# Side-chain replacements in a minibinder against NADH dehydrogenase

The target was NADH dehydrogenase from Bacteroidota.

Target sequence: MAEKIEITICLGSSCFSRGNGKALKAINAFLEENKLKDKVFFHGELCTGNCAKGPILKVEDKLYEEVDPDSVVEILNGVFGLV

Starting binder sequence: SNPIKEYMKNGGSILFPILYGDEEILDELLEMSDEEIKDIAKEMVKMDAKKEGKSEKEPRETFIKALEEELKEEKNEKVKEVLKKLIKALKSIN

Computed backbone of the complex, before any changes:
């Protein structure tokens, strides 16, 4: 695949305080352990209007609500077809 | 012509390059004066308050508390130093 998968993590105050700093670290660890850093464009943005249902993670056009460090790993396992 | 402030005005979170460990951004933040870091902290709070529809006091206090928790577990020395500077700057805002 020549194109990178875009992963956006919300780091607005609501999402950050609910654990998205730790989710960021979990995503980094996942990408490192699976040698996927070259396959993704991972970045962080402020609230995108969904903070009431935060913490928020967006993968391409799919928005995931109420995420945590464990669920973001499960989401990414599904995205990359890992077991 | 400050690339960091331009990034933040476009919706980027300064917390991402810090926690990701972007060496260029970390070095830049470490070289900033107390006044420059305070300006970054003010922009961070202003943009968050606007996007969340809250007063600036609320995200300021929320960020301080969450960053202090992050600092307790952070192991990268540059990241720790930047977090300390940012927390100090946030606390200095009225």
């Amino acid at each position: 695949m020549a194109e990178k998968i875009e992963i956006t993590i919300c780091l607005g105050s609501s999402c950050f305080s609910r654990g998205n700093g730790k989710a960021l670290k979990a995503i980094n660890a996942f990408l490192e352990e699976n040698k996927l850093k070259d396959k993704v464009f991972f970045h962080g943005e402020l609230c995108t209007g969904n903070c009431a249902k935060g913490p928020i993670l967006k993968v391409e056009d799919k928005l995931y609500e109420e995420v945590d460090p464990d669920s973001v790993v499960e989401i990414l396992n599904g995205v990359f077809g890992l077991v | 012509s400050n690339p960091i402030k331009e990034y933040m005005k476009n919706g980027g979170s300064i917390l991402f390059p810090i926690l990701y460990g972007d060496e260029e951004i970390l070095d830049e933040l470490l070289e900033m004066s107390d006044e420059e870091i305070k300006d970054i902290a003010k922009e961070m709070v202003k943009m968050d308050a606007k996007k969340e529809g809250k007063s600036e006091k609320e995200p300021r206090e929320t960020f301080i508390k969450a960053l202090e928790e992050e600092l307790k577990e952070e192991k990268n020395e540059k990241v720790k130093e930047v977090l300390k500077k940012l927390i100090k700057a946030l606390k200095s805002i009225n």

All structures and binding effects described here were computed rather than measured and, however plausible, remain predictions.

## The hydrophobic patch and the region around target S13

The first candidate combined F16Y and F63L. Binder F16 lay against target I9, L11, L24 and the F42–G44 strand, while binder F63 in helix 5 covered target G12, S13 and F16. Once both replacements were made, the predicted interaction was undermined, and the starting design remained the parent sequence. The tyrosine hydrogen-bonded to the backbone of target F42 but left target I9 and L11, and the leucine reached only target S13. Poorer packing at either site could have been responsible.

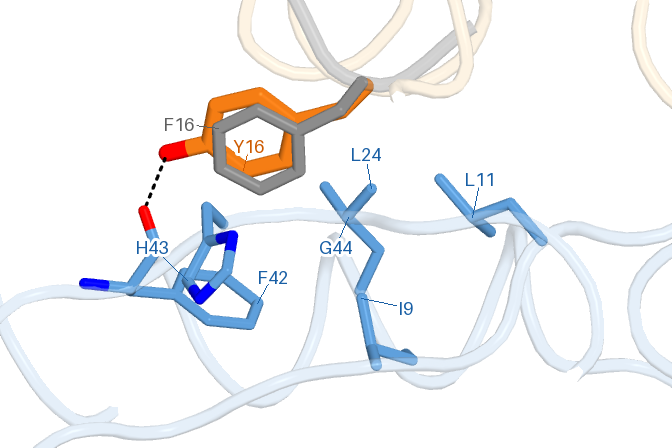
F16Y is shown beside target I9, L11, L24 and F42–G44, with the old side chain gray, the new one orange and target residues blue. In every panel, a dashed line is a polar contact in that particular model; some don't hold up in repeat predictions, and the text doesn't count them.

E52Q altered a helix 4 glutamate that hydrogen-bonded to target S13 and S14 and touched target C47 and C51. Introduced into the parent sequence, it produced essentially no net change in predicted binding and was not retained. The glutamine kept only a hydrogen bond to target S13, and binder K54 lost its bond to target S14. This polar network perhaps contributed little beyond the cost of displacing water.

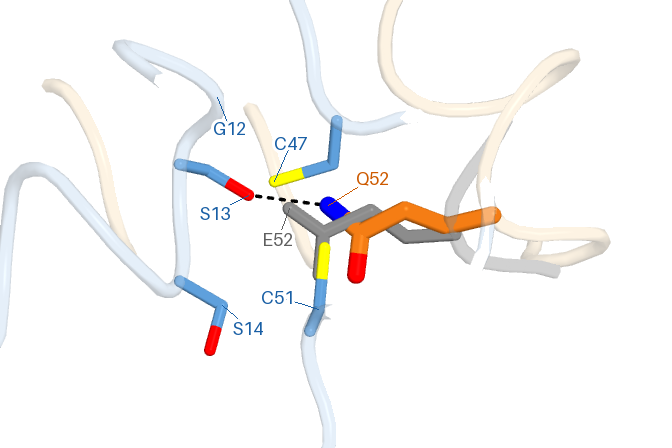
E52Q is shown with target G12, S13, S14, C47 and C51.

In helix 5, binder T62 rested against target S13. Variant T62I behaved in the model as a binder equivalent to the parent sequence, which was kept. Isoleucine made the same contact, suggesting that the branched shape sufficed without the threonine hydroxyl.

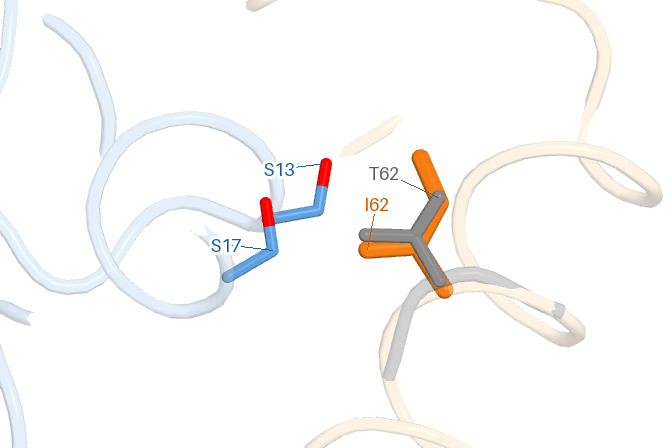
T62I is shown with target S13 and S17.

P59F replaced a helix 5 proline that only grazed target S13. Owing to this replacement, the modelled complex weakened, and proline stayed. The new ring settled against target S13, but binder T62 lost that contact and binder F63 lost target G12. The added bulk probably displaced well-seated neighbours.

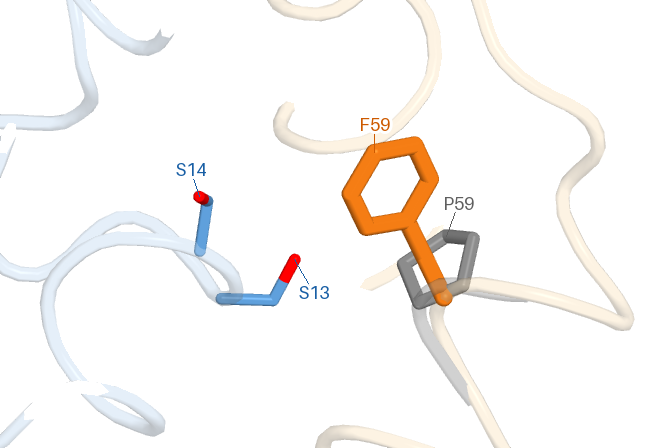
P59F is shown with target S13 and S14.

## The strand-facing loop and its flanking helices

G12H added a side chain to a binder loop position that had lightly brushed target G44 and L46. The model suggested that it left affinity higher than before, and it entered the parent sequence. The histidine lay against target E45 and hydrogen-bonded to it, while binder S13 gave up its contact there. Pairing a hydrogen-bond donor with this carboxylate plausibly accounted for the gain.

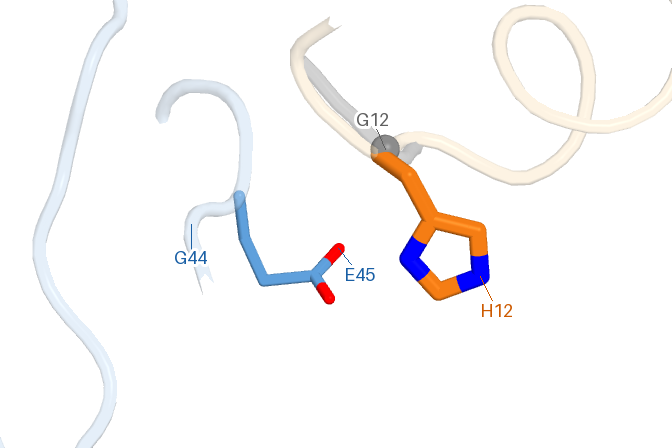
G12H is shown with target G44 and E45.

Evaluated next was N2G, at a helix 1 position with no steady target contact. The resulting candidate was predicted to bind more tightly than the parent sequence, and N2G was carried forward. Glycine also made no steady contact, although a backbone hydrogen bond appeared between binder L19 and target K25. Local contacts did not explain the gain, which may have been indirect.

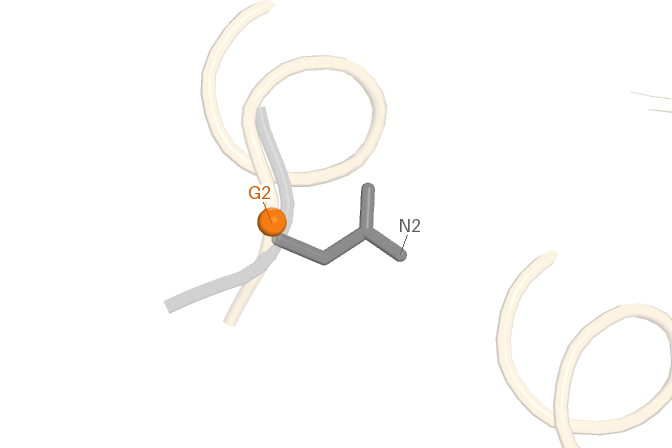
N2G is shown, with no target residue close enough to be drawn.

H12K and F16M were applied together. In the current parent sequence, binder H12 only skimmed target G44–L46, while binder F16 still filled the hydrophobic patch. Once the pair was introduced, the predicted interaction was severely undermined, and neither was kept. Lysine made only marginal contacts, methionine missed target I9 and L11, and the backbone bond between binder L19 and target K25 disappeared. A flexible chain may have filled the patch less well than a ring, but the two effects were not separated.

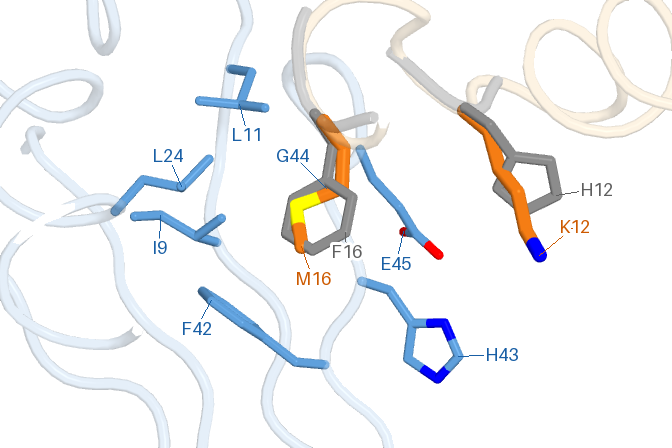
F16M and H12K are shown with target I9, L11, L24 and F42–E45.

H12Q changed only that histidine, poised loosely over target G44–L46. Introduced into the parent sequence, it produced a loss in predicted binding and was dropped. Glutamine hydrogen-bonded to target H43 rather than target E45. The site thus appeared to favor the imidazole ring over a flexible donor.

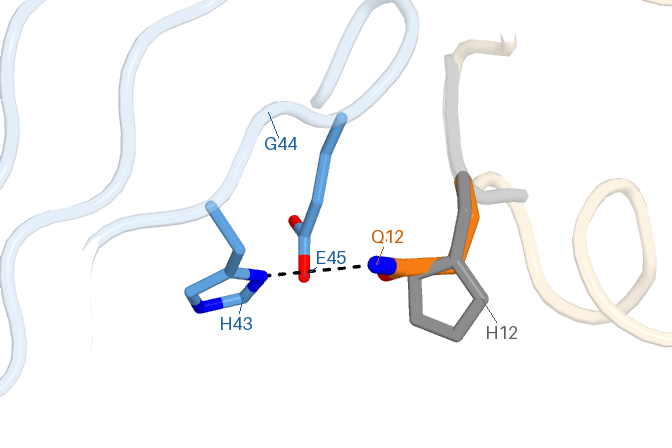
H12Q is shown with target H43, G44 and E45.

## The start of the target helix at S13

Binder D48 in helix 4 touched target G12 and S13 and hydrogen-bonded to both the backbone and side chain of the latter. Variant D48N behaved as a compromised binder in the prediction and was set aside. Asparagine preserved the hydrogen bonds but no longer sat closely against target S13. Because helix N-termini generally welcome negative charge, neutralizing the aspartate was a likely cause.

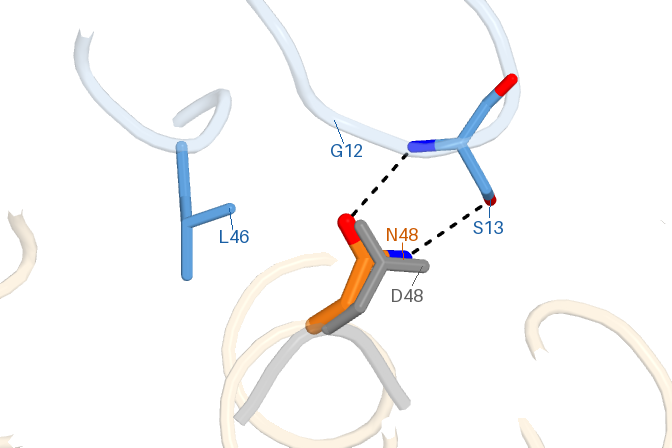
D48N is shown with target G12, S13 and L46.

D48E lengthened the same residue and was paired with F63L, which replaced the ring covering target G12, S13 and F16. Owing to these replacements, the modelled complex weakened greatly, and the parent sequence stood. Glutamate reproduced the aspartate's contacts, but leucine again reached only target S13, and binder E52 lost its hydrogen bonds to that serine. Lost aromatic packing, crowding by the longer acid, or both could have contributed.

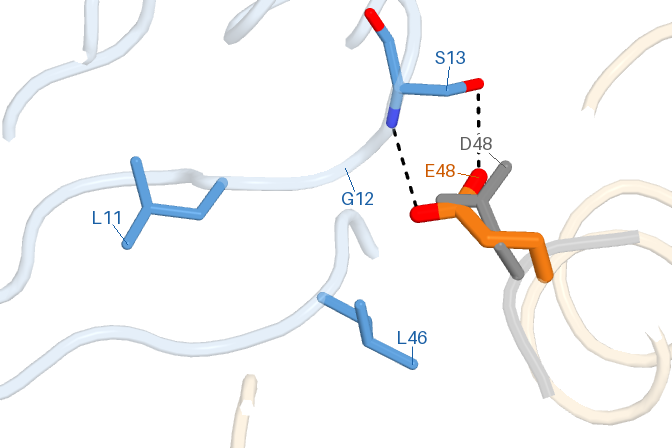
D48E is shown with target L11, G12, S13 and L46.

## The target's strand edge and helical face

G11R and E70R altered a loop glycine that shared a backbone hydrogen bond with target L46 and a helix 5 glutamate that grazed target F16, G21, K22 and K25. The model suggested that they left affinity far lower than before, and both were discarded. Binder R11 kept the backbone bond and binder R70 bonded to the backbone of target G21, but target K25 lost its salt bridge to binder E74 and its backbone bond with binder L19. Charge repulsion near the target lysines and strain in the loop were both possible causes.

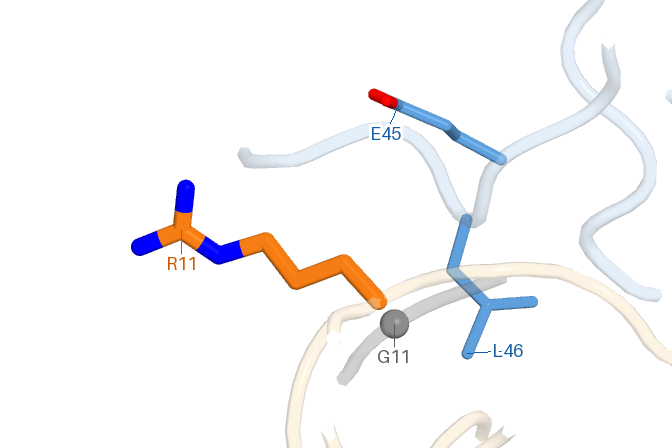
G11R is shown with target E45 and L46.

F16S replaced the binder's ring in the hydrophobic patch, alongside E73Y at a helix 5 glutamate that formed a salt bridge with target K22. Once these were made, the predicted interaction was greatly undermined, and neither was retained. Serine engaged only target G44, including a hydrogen bond to its backbone, and tyrosine found no steady partner. Vacating the patch seemed a likely cause, although it was not separated from the effect of E73Y.

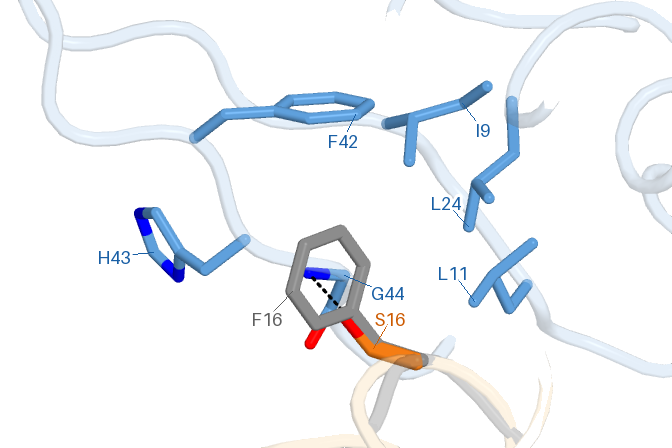
F16S is shown with target I9, L11, L24 and F42–G44.

N10M, at a helix 1 position without steady target contact, accompanied L19H, at a helix 2 leucine lying against target F16, L24 and K25. Introduced into the parent sequence, the pair produced a large loss in predicted binding and was rejected. Methionine gained no steady contact, while histidine kept the leucine's neighbours but lost the backbone bond with target K25. A polar ring may have suited this nonpolar surface poorly, though an indirect effect of N10M remained possible.

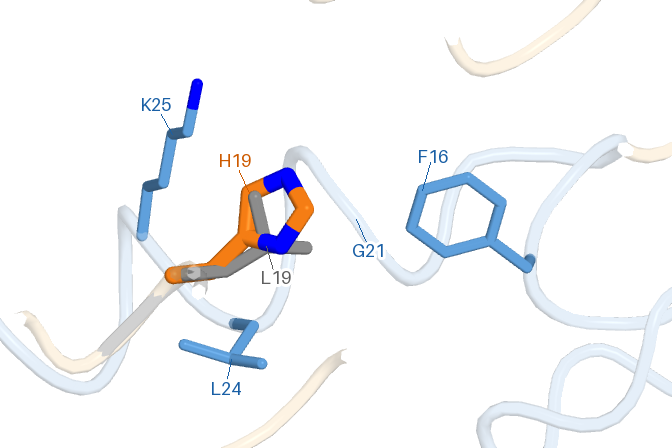
L19H is shown with target F16, G21, L24 and K25.

Binder Y20 in helix 2 touched target N28, and binder E70 still only skirted the target's helical face. Variant Y20T/E70M behaved as an improved binder in the model and became the parent sequence. Threonine contacted target L24 as well as N28, and methionine lay across target F16, G21 and K25. Added nonpolar packing from either or both apparently outweighed the loss of the salt bridge between binder E73 and target K22 and of the contact between binder F16 and target I9.

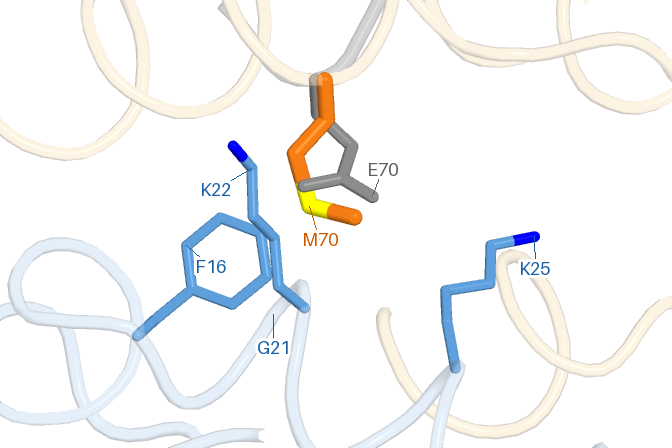
E70M is shown with target F16, G21, K22 and K25.

K54A replaced a loop lysine hydrogen-bonded to target S14, while L67F enlarged a helix 5 leucine resting on target F16. Owing to the pair, the predicted complex weakened sharply, and neither was kept. Alanine had no steady contact, and phenylalanine still met target F16. Binder E56 gained a hydrogen bond to target S13 as binder E52 lost one, and binder L19 and D48 lost some packing. The larger ring or the missing lysine may have shifted the binder's seating.

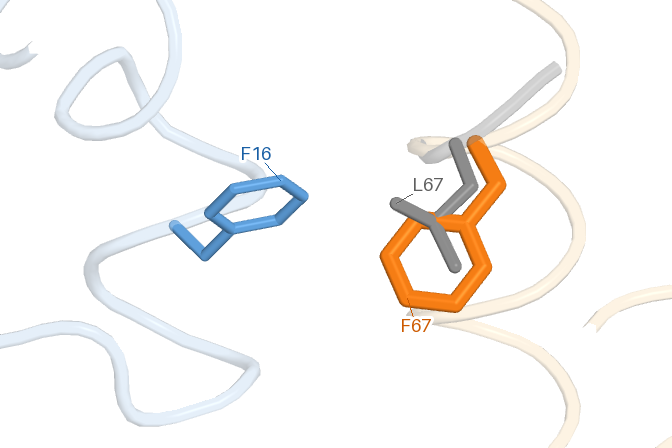
L67F is shown with target F16.

G11K was evaluated alone, at the loop glycine whose backbone paired with target L46. The resulting candidate was predicted to bind more loosely than the parent sequence and was not adopted. Lysine preserved the backbone bond and formed a salt bridge with target E45, but binder H12 lost the hydrogen bond and packing it had made there in the parent sequence. The lysine probably competed with the histidine, and the loop may also have preferred glycine's flexibility, consistent with the candidate containing G11R.

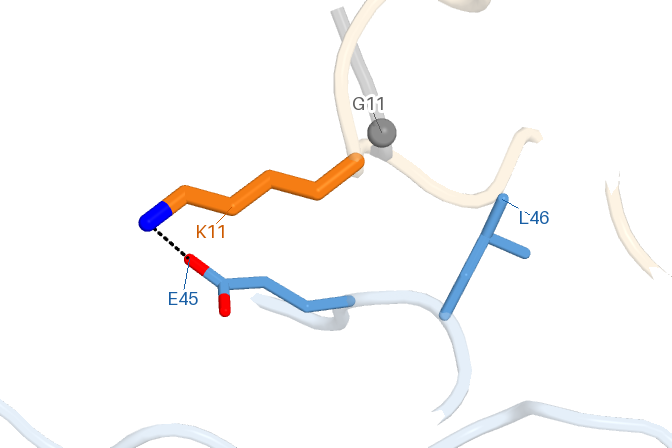
G11K is shown with target E45 and L46.

## The complete interface

The best design carried N2G, G12H, Y20T and E70M. It was predicted to bind far better than the starting design, with a confidently modelled interface.

Final binder sequence: SGPIKEYMKNGHSILFPILTGDEEILDELLEMSDEEIKDIAKEMVKMDAKKEGKSEKEPRETFIKALEEMLKEEKNEKVKEVLKKLIKALKSIN

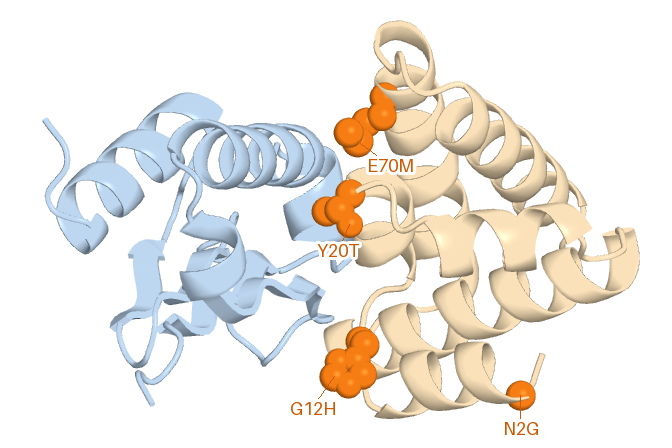
The final complex is shown with the target pale blue, the binder pale orange and the side chains that differ from the start as orange spheres.

The predictions favored a binder loop paired with the target's strand edge, with the backbones of binder G11 and S13 bonded to target L46 and G44, and binder H12 facing target E45. They also favored broad nonpolar coverage: binder F16 in the patch around target L11, L24 and F42, binder L15, L19, F63, A66 and L67 around target F16, and binder T20 and M70, tested only together, along the helical face. At target S13, the short acidic side chain of binder D48 fared best, whereas binder positions 52 and 62 tolerated glutamine and isoleucine, respectively. Glycine was preferred at binder position 2 for reasons the contacts left unclear.

The predictions disfavored long basic side chains at binder position 11, glutamine at 12, a neutral amide at 48 and a bulky ring at 59. Every candidate that altered binder F16, L19, F63 or L67 also fared worse, although each carried a second replacement. A new hydrogen bond or salt bridge often failed to improve predicted binding when existing packing was lost along with it.